Q: A phenylalanine near the end of the target chain lies in the site this nanobody faces. The target is a DUF493 family protein from Bacteroidota.

Target sequence: MTEDELKKFKEKLVETTTFPSVYMFKFIVPSEHRNIALVENLFEEEADIHTKESESGKYISITATQVAMNAEEILHIYKKASEVKGIIFL

Starting nanobody (VHH): QLQLVESGGGLVQAGGSMRLSCAASRNIGDLEVGWHRQAPGKQRELVAKISLFESEYADSVKGRFTISRDNTKNTVYLQMNSLKVEDTAVYYCAATNILRGRTYWGQGTQVTVSS

The predicted pose of the binder on its target:
């Protein structure tokens, strides 16, 4: 994930979103217990989080919904989540 | 079911540019989408793929091709610049549901780069 990709995404978010907004994150991670914990710890306690294992068992889908007050809160979560090896953002 | 329809292919001179489009029959926001190509006598190869905002490119096209998506239009694009004769191929749009392990393919569009 590059700073240029983040900058372009932020521009799109600001253009298309009125804050505060309910935002849904969708992450795919390799199926390891530590990856679930790493991702879940990025969110506030009140976040609505659901996980689902892929049919192959190789991946876990994590869907987290919480209120974002501005685009920077969303980008901060993506920046931290990108530290998880093999993560895919949907 | 998901249907993918490519467009924008054709004949272009080497050094030129061309933009491919892939229209999806439904929302593709939960899919990883990309482009593959198959030259005559060769295996189909990945050209580019994109998730939410992260993209990946084959080494042979880095810096020349750009993948993008517009989820509001259910459309994926491939901007191809500085085209080479070696880029001549049938280009296929692909969408993958990672959770189900299923890939959907378009019918392909021919790109021919002349010298």
């Amino acid at each position: 994930m590059t700073e240029d990709e983040l900058k372009k995404f932020k521009e799109k978010l600001v253009e298309t979103t009125t804050f505060p907004s309910v935002y849904m994150f969708k992450f795919i991670v390799p199926s390891e217990h530590r990856n679930i914990a790493l991702v879940e710890n990025l969110f506030e306690e009140e976040a609505d989080i659901h996980t689902k294992e892929s049919e192959s068992g190789k991946y876990i889908s994590i869907t987290a919904t919480q209120v974002a007050m501005n685009a920077e809160e969303i980008l901060h979560i993506y920046k931290k989540a990108s530290e998880v090896k093999g993560i895919i953002f949907l | 079911q998901l249907q993918l329809v490519e467009s924008g292919g054709g004949l272009v001179q080497a050094g030129g540019s061309m933009r491919l489009s892939c229209a999806a029959s439904r929302n593709i926001g939960d899919l990883e989408v990309g482009w593959h190509r198959q030259a005559p006598g060769k295996q189909r190869e990945l050209v580019a793929k994109i998730s939410l905002f992260e993209s990946e490119y084959a080494d042979s096209v880095k810096g020349r091709f750009t993948i993008s998506r517009d989820n509001t239009k259910n459309t994926v694009y491939l901007q191809m610049n500085s085209l080479k004769v070696e880029d001549t191929a049938v280009y296929y749009c692909a969408a993958t549901n990672i959770l189900r392990g299923r890939t959907y393919w378009g019918q392909g569009t021919q790109v021919t780069v002349s010298s």

With each chain numbered sequentially, not by an antibody scheme, how do they meet?

A: Every structure and binding effect described here is computed, not measured. That phenylalanine is target Phe89, and the binder's CDR2 loop gathers around it, also reaching the target's helical Phe9 and Tyr78. CDR3 covers a second patch, around target Ile28, Glu55 and Tyr59.

Q: What does Leu99Met do in CDR3?

A: It is predicted to weaken binding greatly. Binder Leu99 rests against target Ile28, Ser54 and Ser61, and its backbone hydrogen-bonds to that of target Glu55. With the more flexible methionine, this design has no reliable placement, so contacts cannot explain the loss.

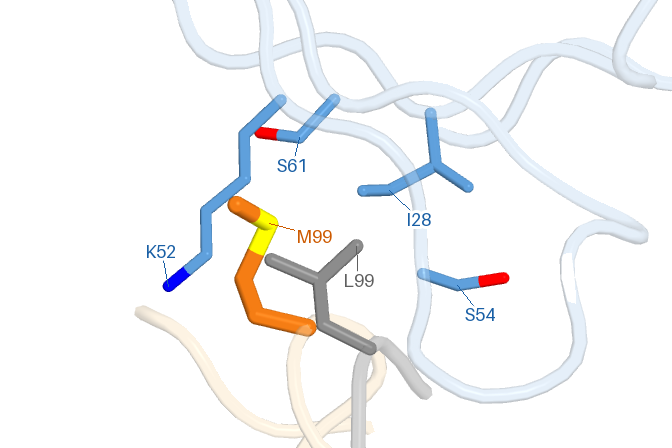
Leu99Met overlaid on the starting pose, old side chain gray and new orange, with target Ile28, Ser54 and Ser61 in blue. The close-ups each come from a single predicted structure, whose polar contacts are dashed; the text follows the consensus of the predictions, so the two can differ.

Q: And Leu99Gln?

A: That design is a far poorer predicted binder, with an uncertain pose. A polar amide may be ill suited to covering target Ile28.

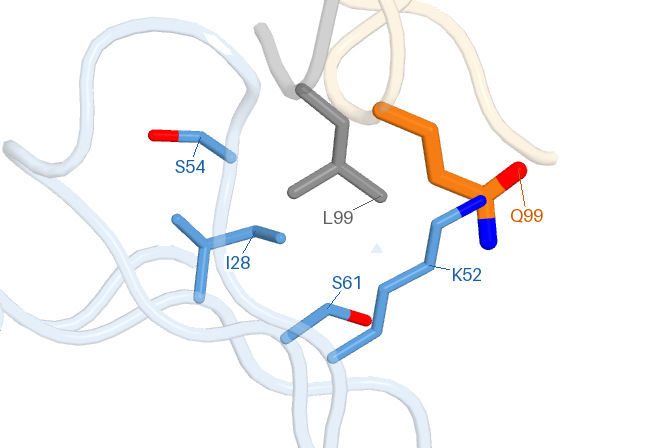
Leu99Gln on the starting pose, near target Ile28, Ser54 and Ser61.

Q: What about Leu52Tyr, in CDR2?

A: Predicted binding is about unchanged, and the start remains the current lead. Binder Leu52 nestles among target Phe9, Tyr78, Phe89 and Leu90, with a backbone hydrogen bond to Phe89. Tyrosine instead meets target Ile88 in a shifted pose. Binder Phe53 leaves target Met1, Phe9 and Tyr78 for Gly86 and Ile88, while binder Asp30 reaches target Leu90. The gains may offset the losses.

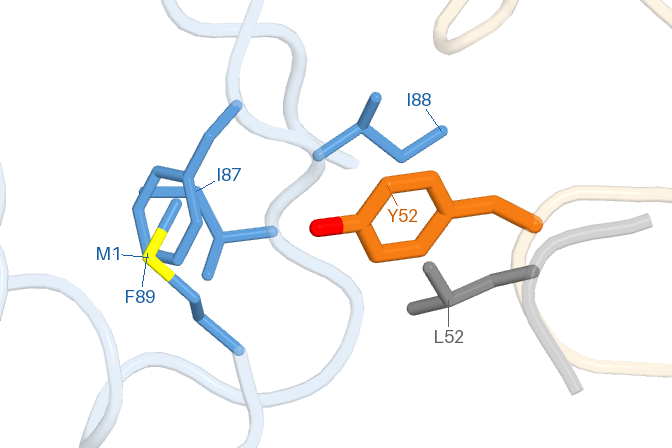
Leu52Tyr, with the old binder laid onto the new pose, near target Ile88 and Phe89.

Q: How does Leu52Val compare with the current lead?

A: It is a much poorer predicted binder and cannot be placed reliably. Valine is hydrophobic too, but probably too short to fill leucine's space.

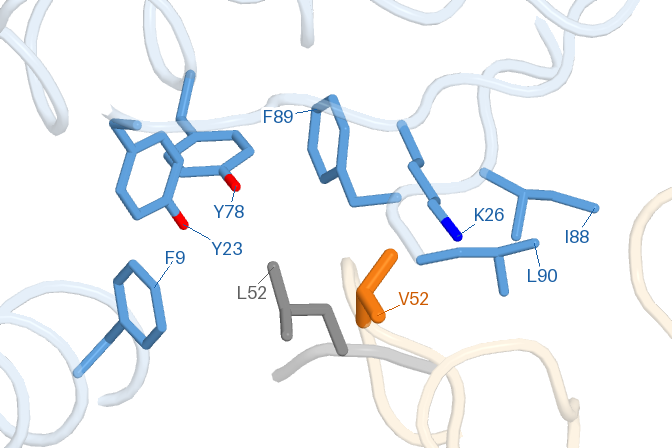
Leu52Val on the starting pose, among target Phe9, Tyr78, Phe89 and Leu90.

Q: And next door, Ser51Val?

A: Binding is predicted to weaken sharply, leaving the pose in doubt. Binder Ser51 hydrogen-bonds to the backbone of target Phe89. Valine has no hydroxyl to do that, and may also crowd the spot.

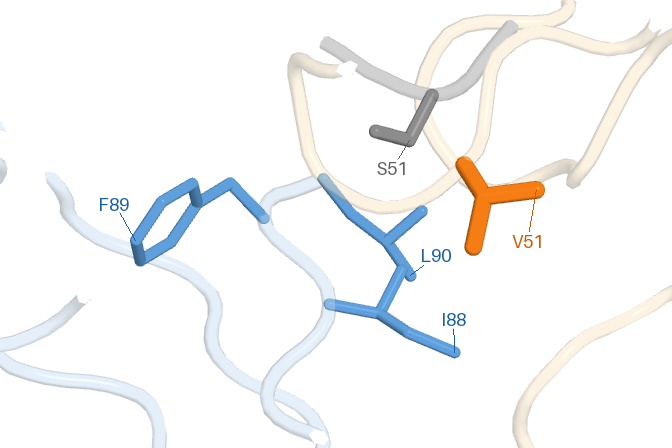
Ser51Val on the starting pose, beside target Ile88, Phe89 and Leu90.

Q: What happens with Gly29Leu, in CDR1?

A: This is a far poorer predicted binder, with no dependable pose. Binder Gly29 only grazes target Leu90, so contacts explain little. The loop may need a backbone shape that glycine allows.

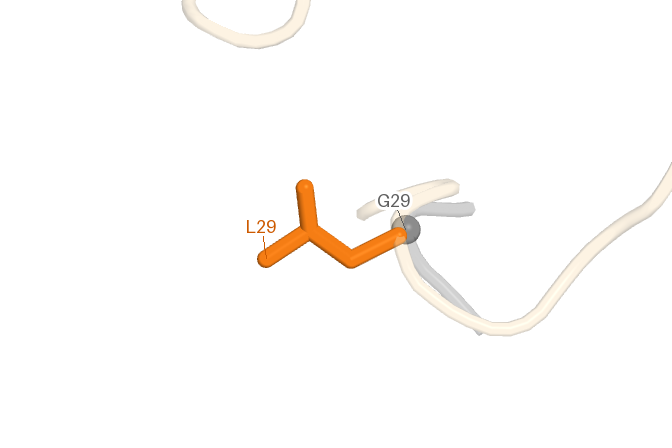
Gly29Leu on the starting pose, with no target residue close enough to draw.

Q: Back in CDR2, what about Phe53Lys?

A: The mutation is predicted to weaken binding severely. Binder Phe53 lies against target Met1, Leu6, Phe9, Tyr78 and Phe89. Lysine yields no trustworthy pose, plausibly because burying a charge among those hydrophobic groups is costly.

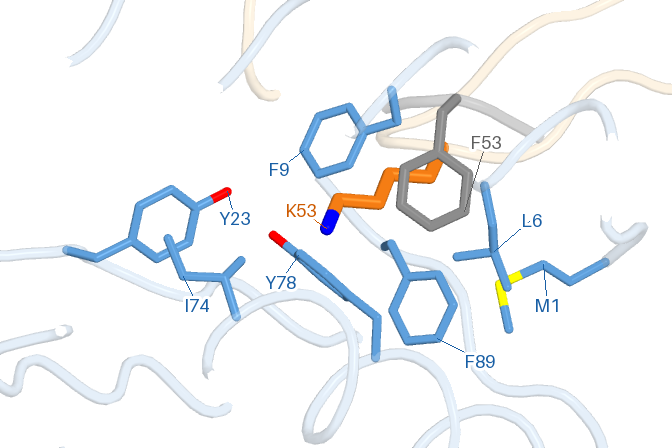
Phe53Lys on the starting pose, among target Met1, Leu6, Phe9, Tyr78 and Phe89.

Q: How does Leu99Ile fare?

A: It makes a much poorer predicted binder, whose placement is unclear. Isoleucine branches closer to the backbone than leucine, so shape seems to matter beside target Ile28, even at equal size.

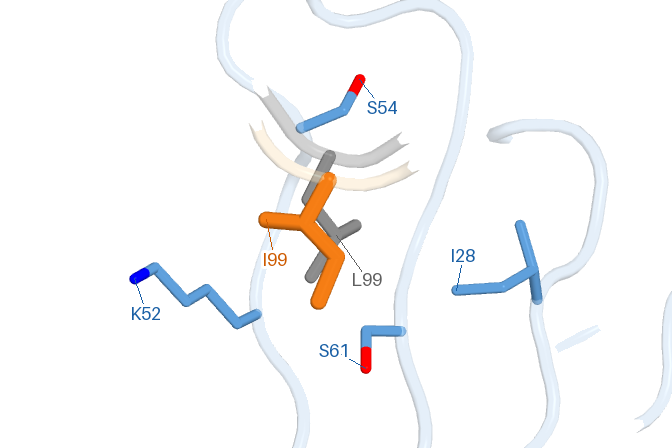
Leu99Ile on the starting pose, near target Ile28, Ser54 and Ser61.

Q: And Leu99Phe?

A: Predicted binding weakens greatly, and no clear pose emerges. A rigid ring may not fit where leucine sits between target Ile28, Ser54 and Ser61.

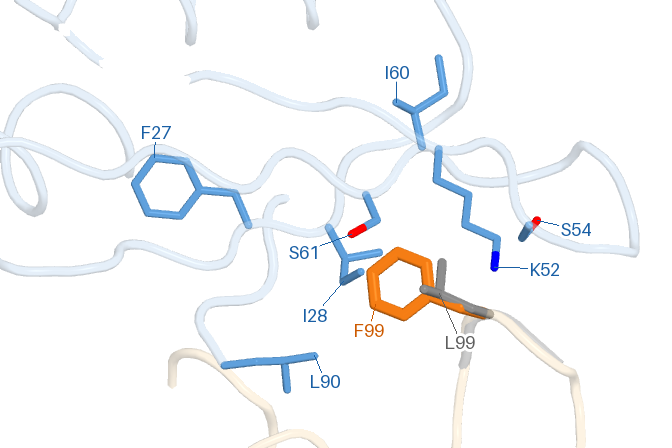
Leu99Phe on the starting pose, near target Ile28, Ser54, Ile60 and Ser61.

Q: What does Leu31Ile do in CDR1?

A: The design is a far poorer predicted binder, without a settled pose. Binder Leu31 hardly reaches target Leu90, so the interface offers no clear reason. Leucine might support the loop's own shape.

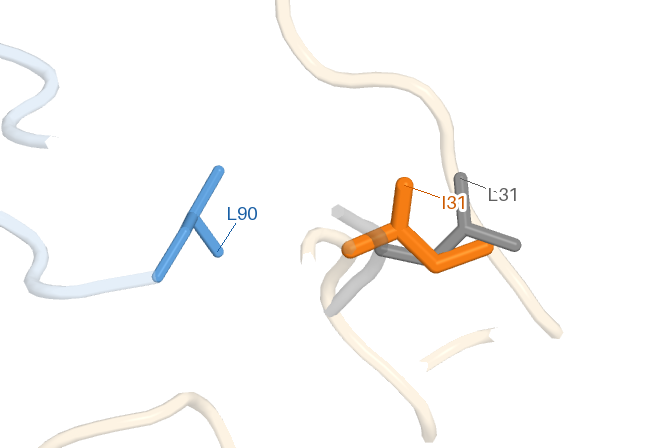
Leu31Ile on the starting pose, near target Leu90.

Q: What about Ser55Ala, in CDR2?

A: It is a better predicted binder and becomes the current lead. Binder Ser55 hydrogen-bonds to target Glu5 through both backbone and side chain, and alanine keeps only the backbone bond. Losing a bond does not explain a gain, though the hydroxyl may not repay the cost of shedding its water.

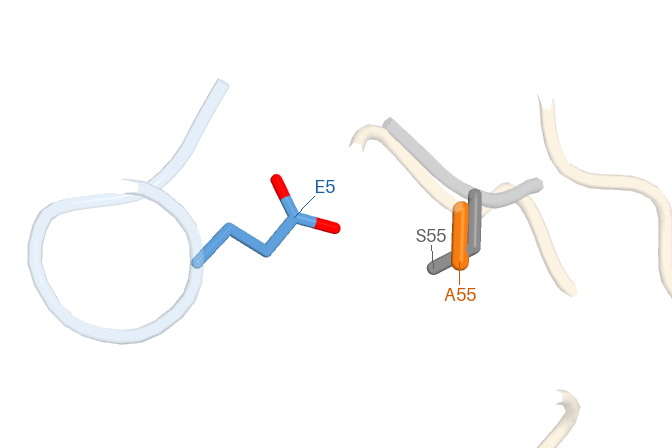
Ser55Ala beside target Glu5.

Q: With Ser55Ala carried forward, what does Leu52Tyr do?

A: Here it is predicted to weaken binding greatly. No reliable arrangement replaces leucine's contacts with target Phe9, Tyr78, Phe89 and Leu90. Tyrosine may fit that pocket poorly in both backgrounds, but why only the earlier design finds an alternative pose is unclear.

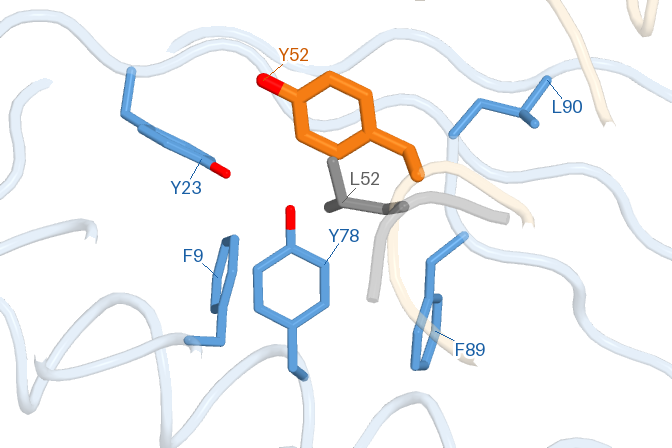
Leu52Tyr on the current lead's pose, among target Phe9, Tyr78, Phe89 and Leu90.

Q: And Glu54Trp, also in CDR2?

A: Predicted binding stays about level, so the mutation is not kept. Binder Glu54 touches target Met1 and Phe89 and hydrogen-bonds to the Met1 backbone, but sits near the like-charged target Glu5. Tryptophan keeps the packing, adds target Ser82 and removes the repulsion, but loses the hydrogen bond, apparently an even trade.

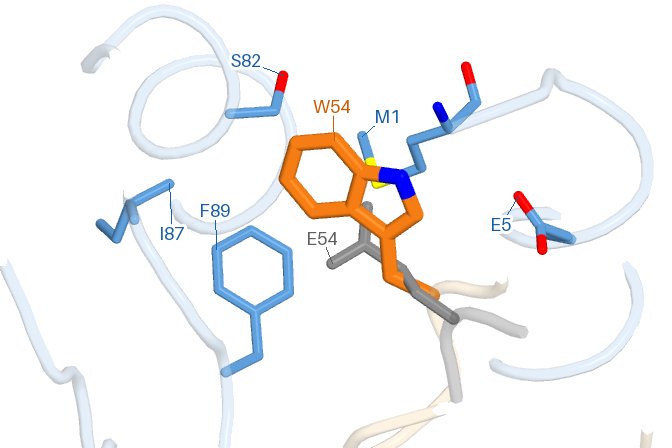
Glu54Trp with target Met1, Glu5, Ser82 and Phe89.

Q: What happens with Phe53Leu?

A: A much poorer predicted binder results. Leucine retains target Met1 and Phe9 but loses the ring's contacts with Glu5, Leu6, Tyr78 and Phe89. The pocket seems to need phenylalanine's breadth as well as its hydrophobicity.

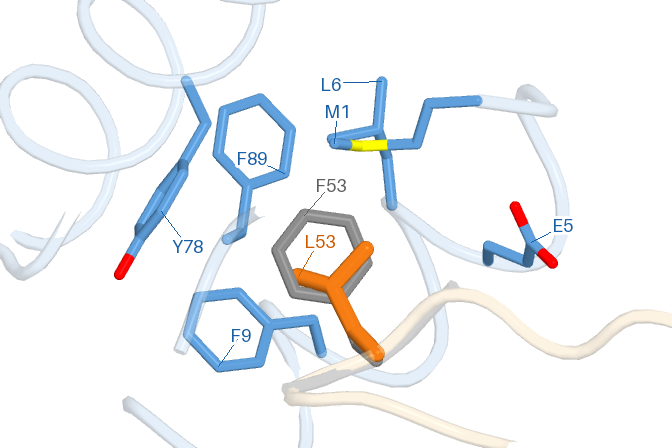
Phe53Leu among target Met1, Glu5, Leu6, Phe9, Tyr78 and Phe89.

Q: And Phe53Ile?

A: It too is predicted to weaken binding sharply, and its pose is uncertain. A compact, branched side chain probably cannot span target Phe9, Tyr78 and Phe89 as the ring does.

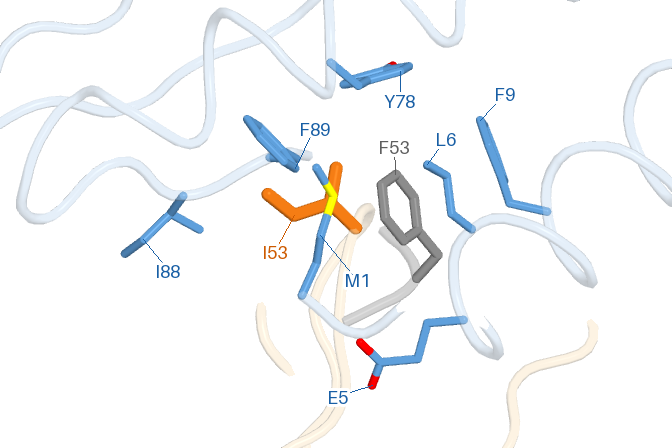
Phe53Ile on the current lead's pose, near target Phe9, Tyr78 and Phe89.

Q: What does Leu99Met do in the current lead?

A: It is predicted to strengthen binding and is carried forward. Methionine keeps leucine's contacts with target Ile28, Ser54 and Ser61 and the backbone bond to Glu55, while adding the strand residues Glu53 and Ile60. Its unbranched chain presumably reaches farther. The background differs from the earlier Leu99Met design only by Ser55Ala, so the effect depends on context, in a way the contacts do not explain.

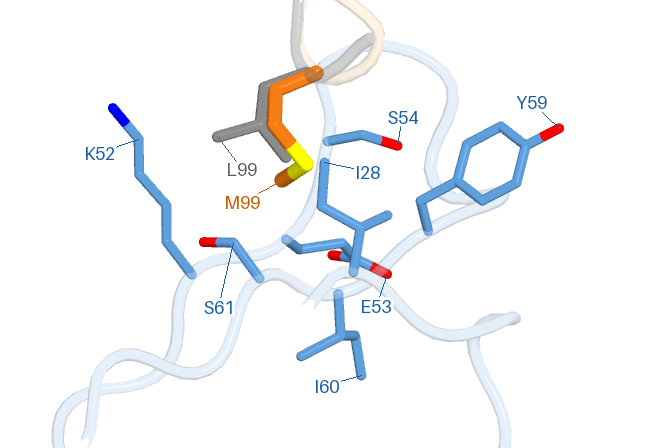
Leu99Met with target Ile28, Glu53, Ser54, Ile60 and Ser61.

Q: How about Leu52Trp?

A: That is a far poorer predicted binder, with no convincing placement. The double ring probably overfills leucine's pocket between target Phe9, Tyr78, Phe89 and Leu90.

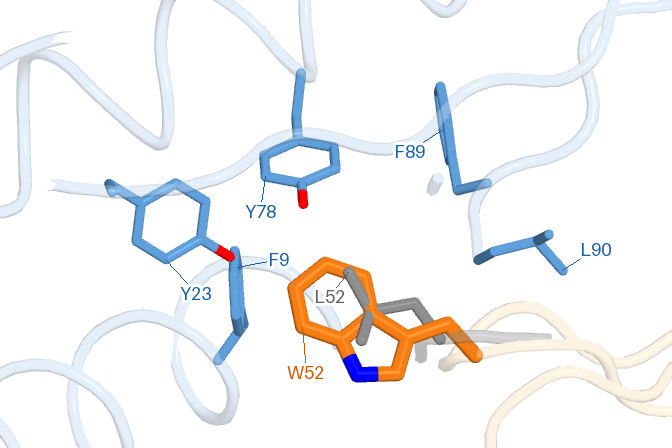
Leu52Trp among target Phe9, Tyr78, Phe89 and Leu90.

Q: And Glu32Val, in CDR1?

A: This design is a better predicted binder and takes over as the current lead. Both side chains merely brush target Ile88 and Leu90, so no new contact at this position accounts for it. Removing a charge beside those hydrophobic residues may help.

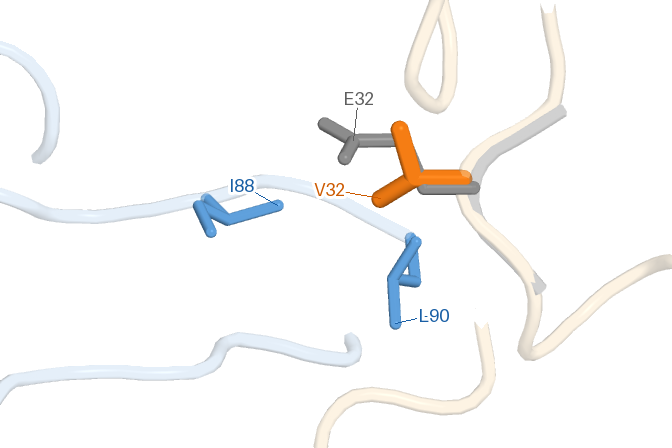
Glu32Val near target Ile88 and Leu90.

Q: Which design ranks highest overall?

A: Glu32Val/Ser55Ala/Leu99Met, a far better predicted binder than the start, with a confidently modelled interface.

Its sequence: QLQLVESGGGLVQAGGSMRLSCAASRNIGDLVVGWHRQAPGKQRELVAKISLFEAEYADSVKGRFTISRDNTKNTVYLQMNSLKVEDTAVYYCAATNIMRGRTYWGQGTQVTVSS

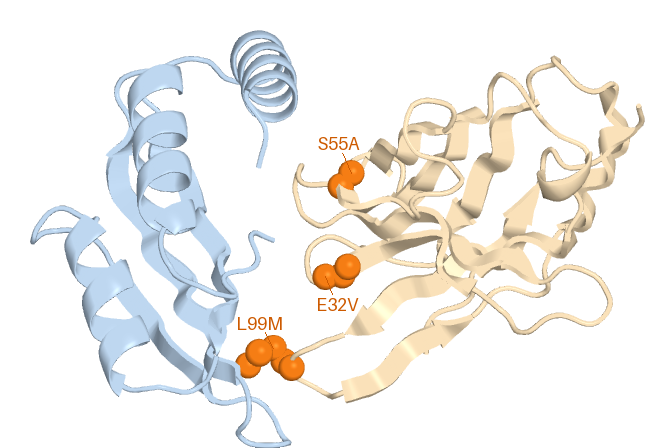
The whole final complex, target pale blue and binder pale orange, with binder Val32, Ala55 and Met99 as orange spheres.

Q: What does this target want from a binder?

A: The predictions favor two closely fitted hydrophobic patches, secured by backbone hydrogen bonds. In CDR2, that means a small hydrogen-bonding serine at 51, leucine at 52 and phenylalanine's ring at 53, set around target Phe89. In CDR3, they favor a long, unbranched methionine at 99 over target Ile28, provided alanine occupies binder position 55. Valine is preferred to glutamate at 32, while 54 accepts glutamate or tryptophan.

Binder Ile98 adds packing against target Ile28, Tyr59 and Ile88, and salt bridges join binder Asp30 to target Lys26 and binder Arg100 to target Glu55, though no mutation tests these.

The predictions argue against valine at 51, smaller or aromatic residues at 52, charged or aliphatic ones at 53, and glutamine, isoleucine or phenylalanine at 99. They also favor keeping binder Gly29 and Leu31, however little those touch the target.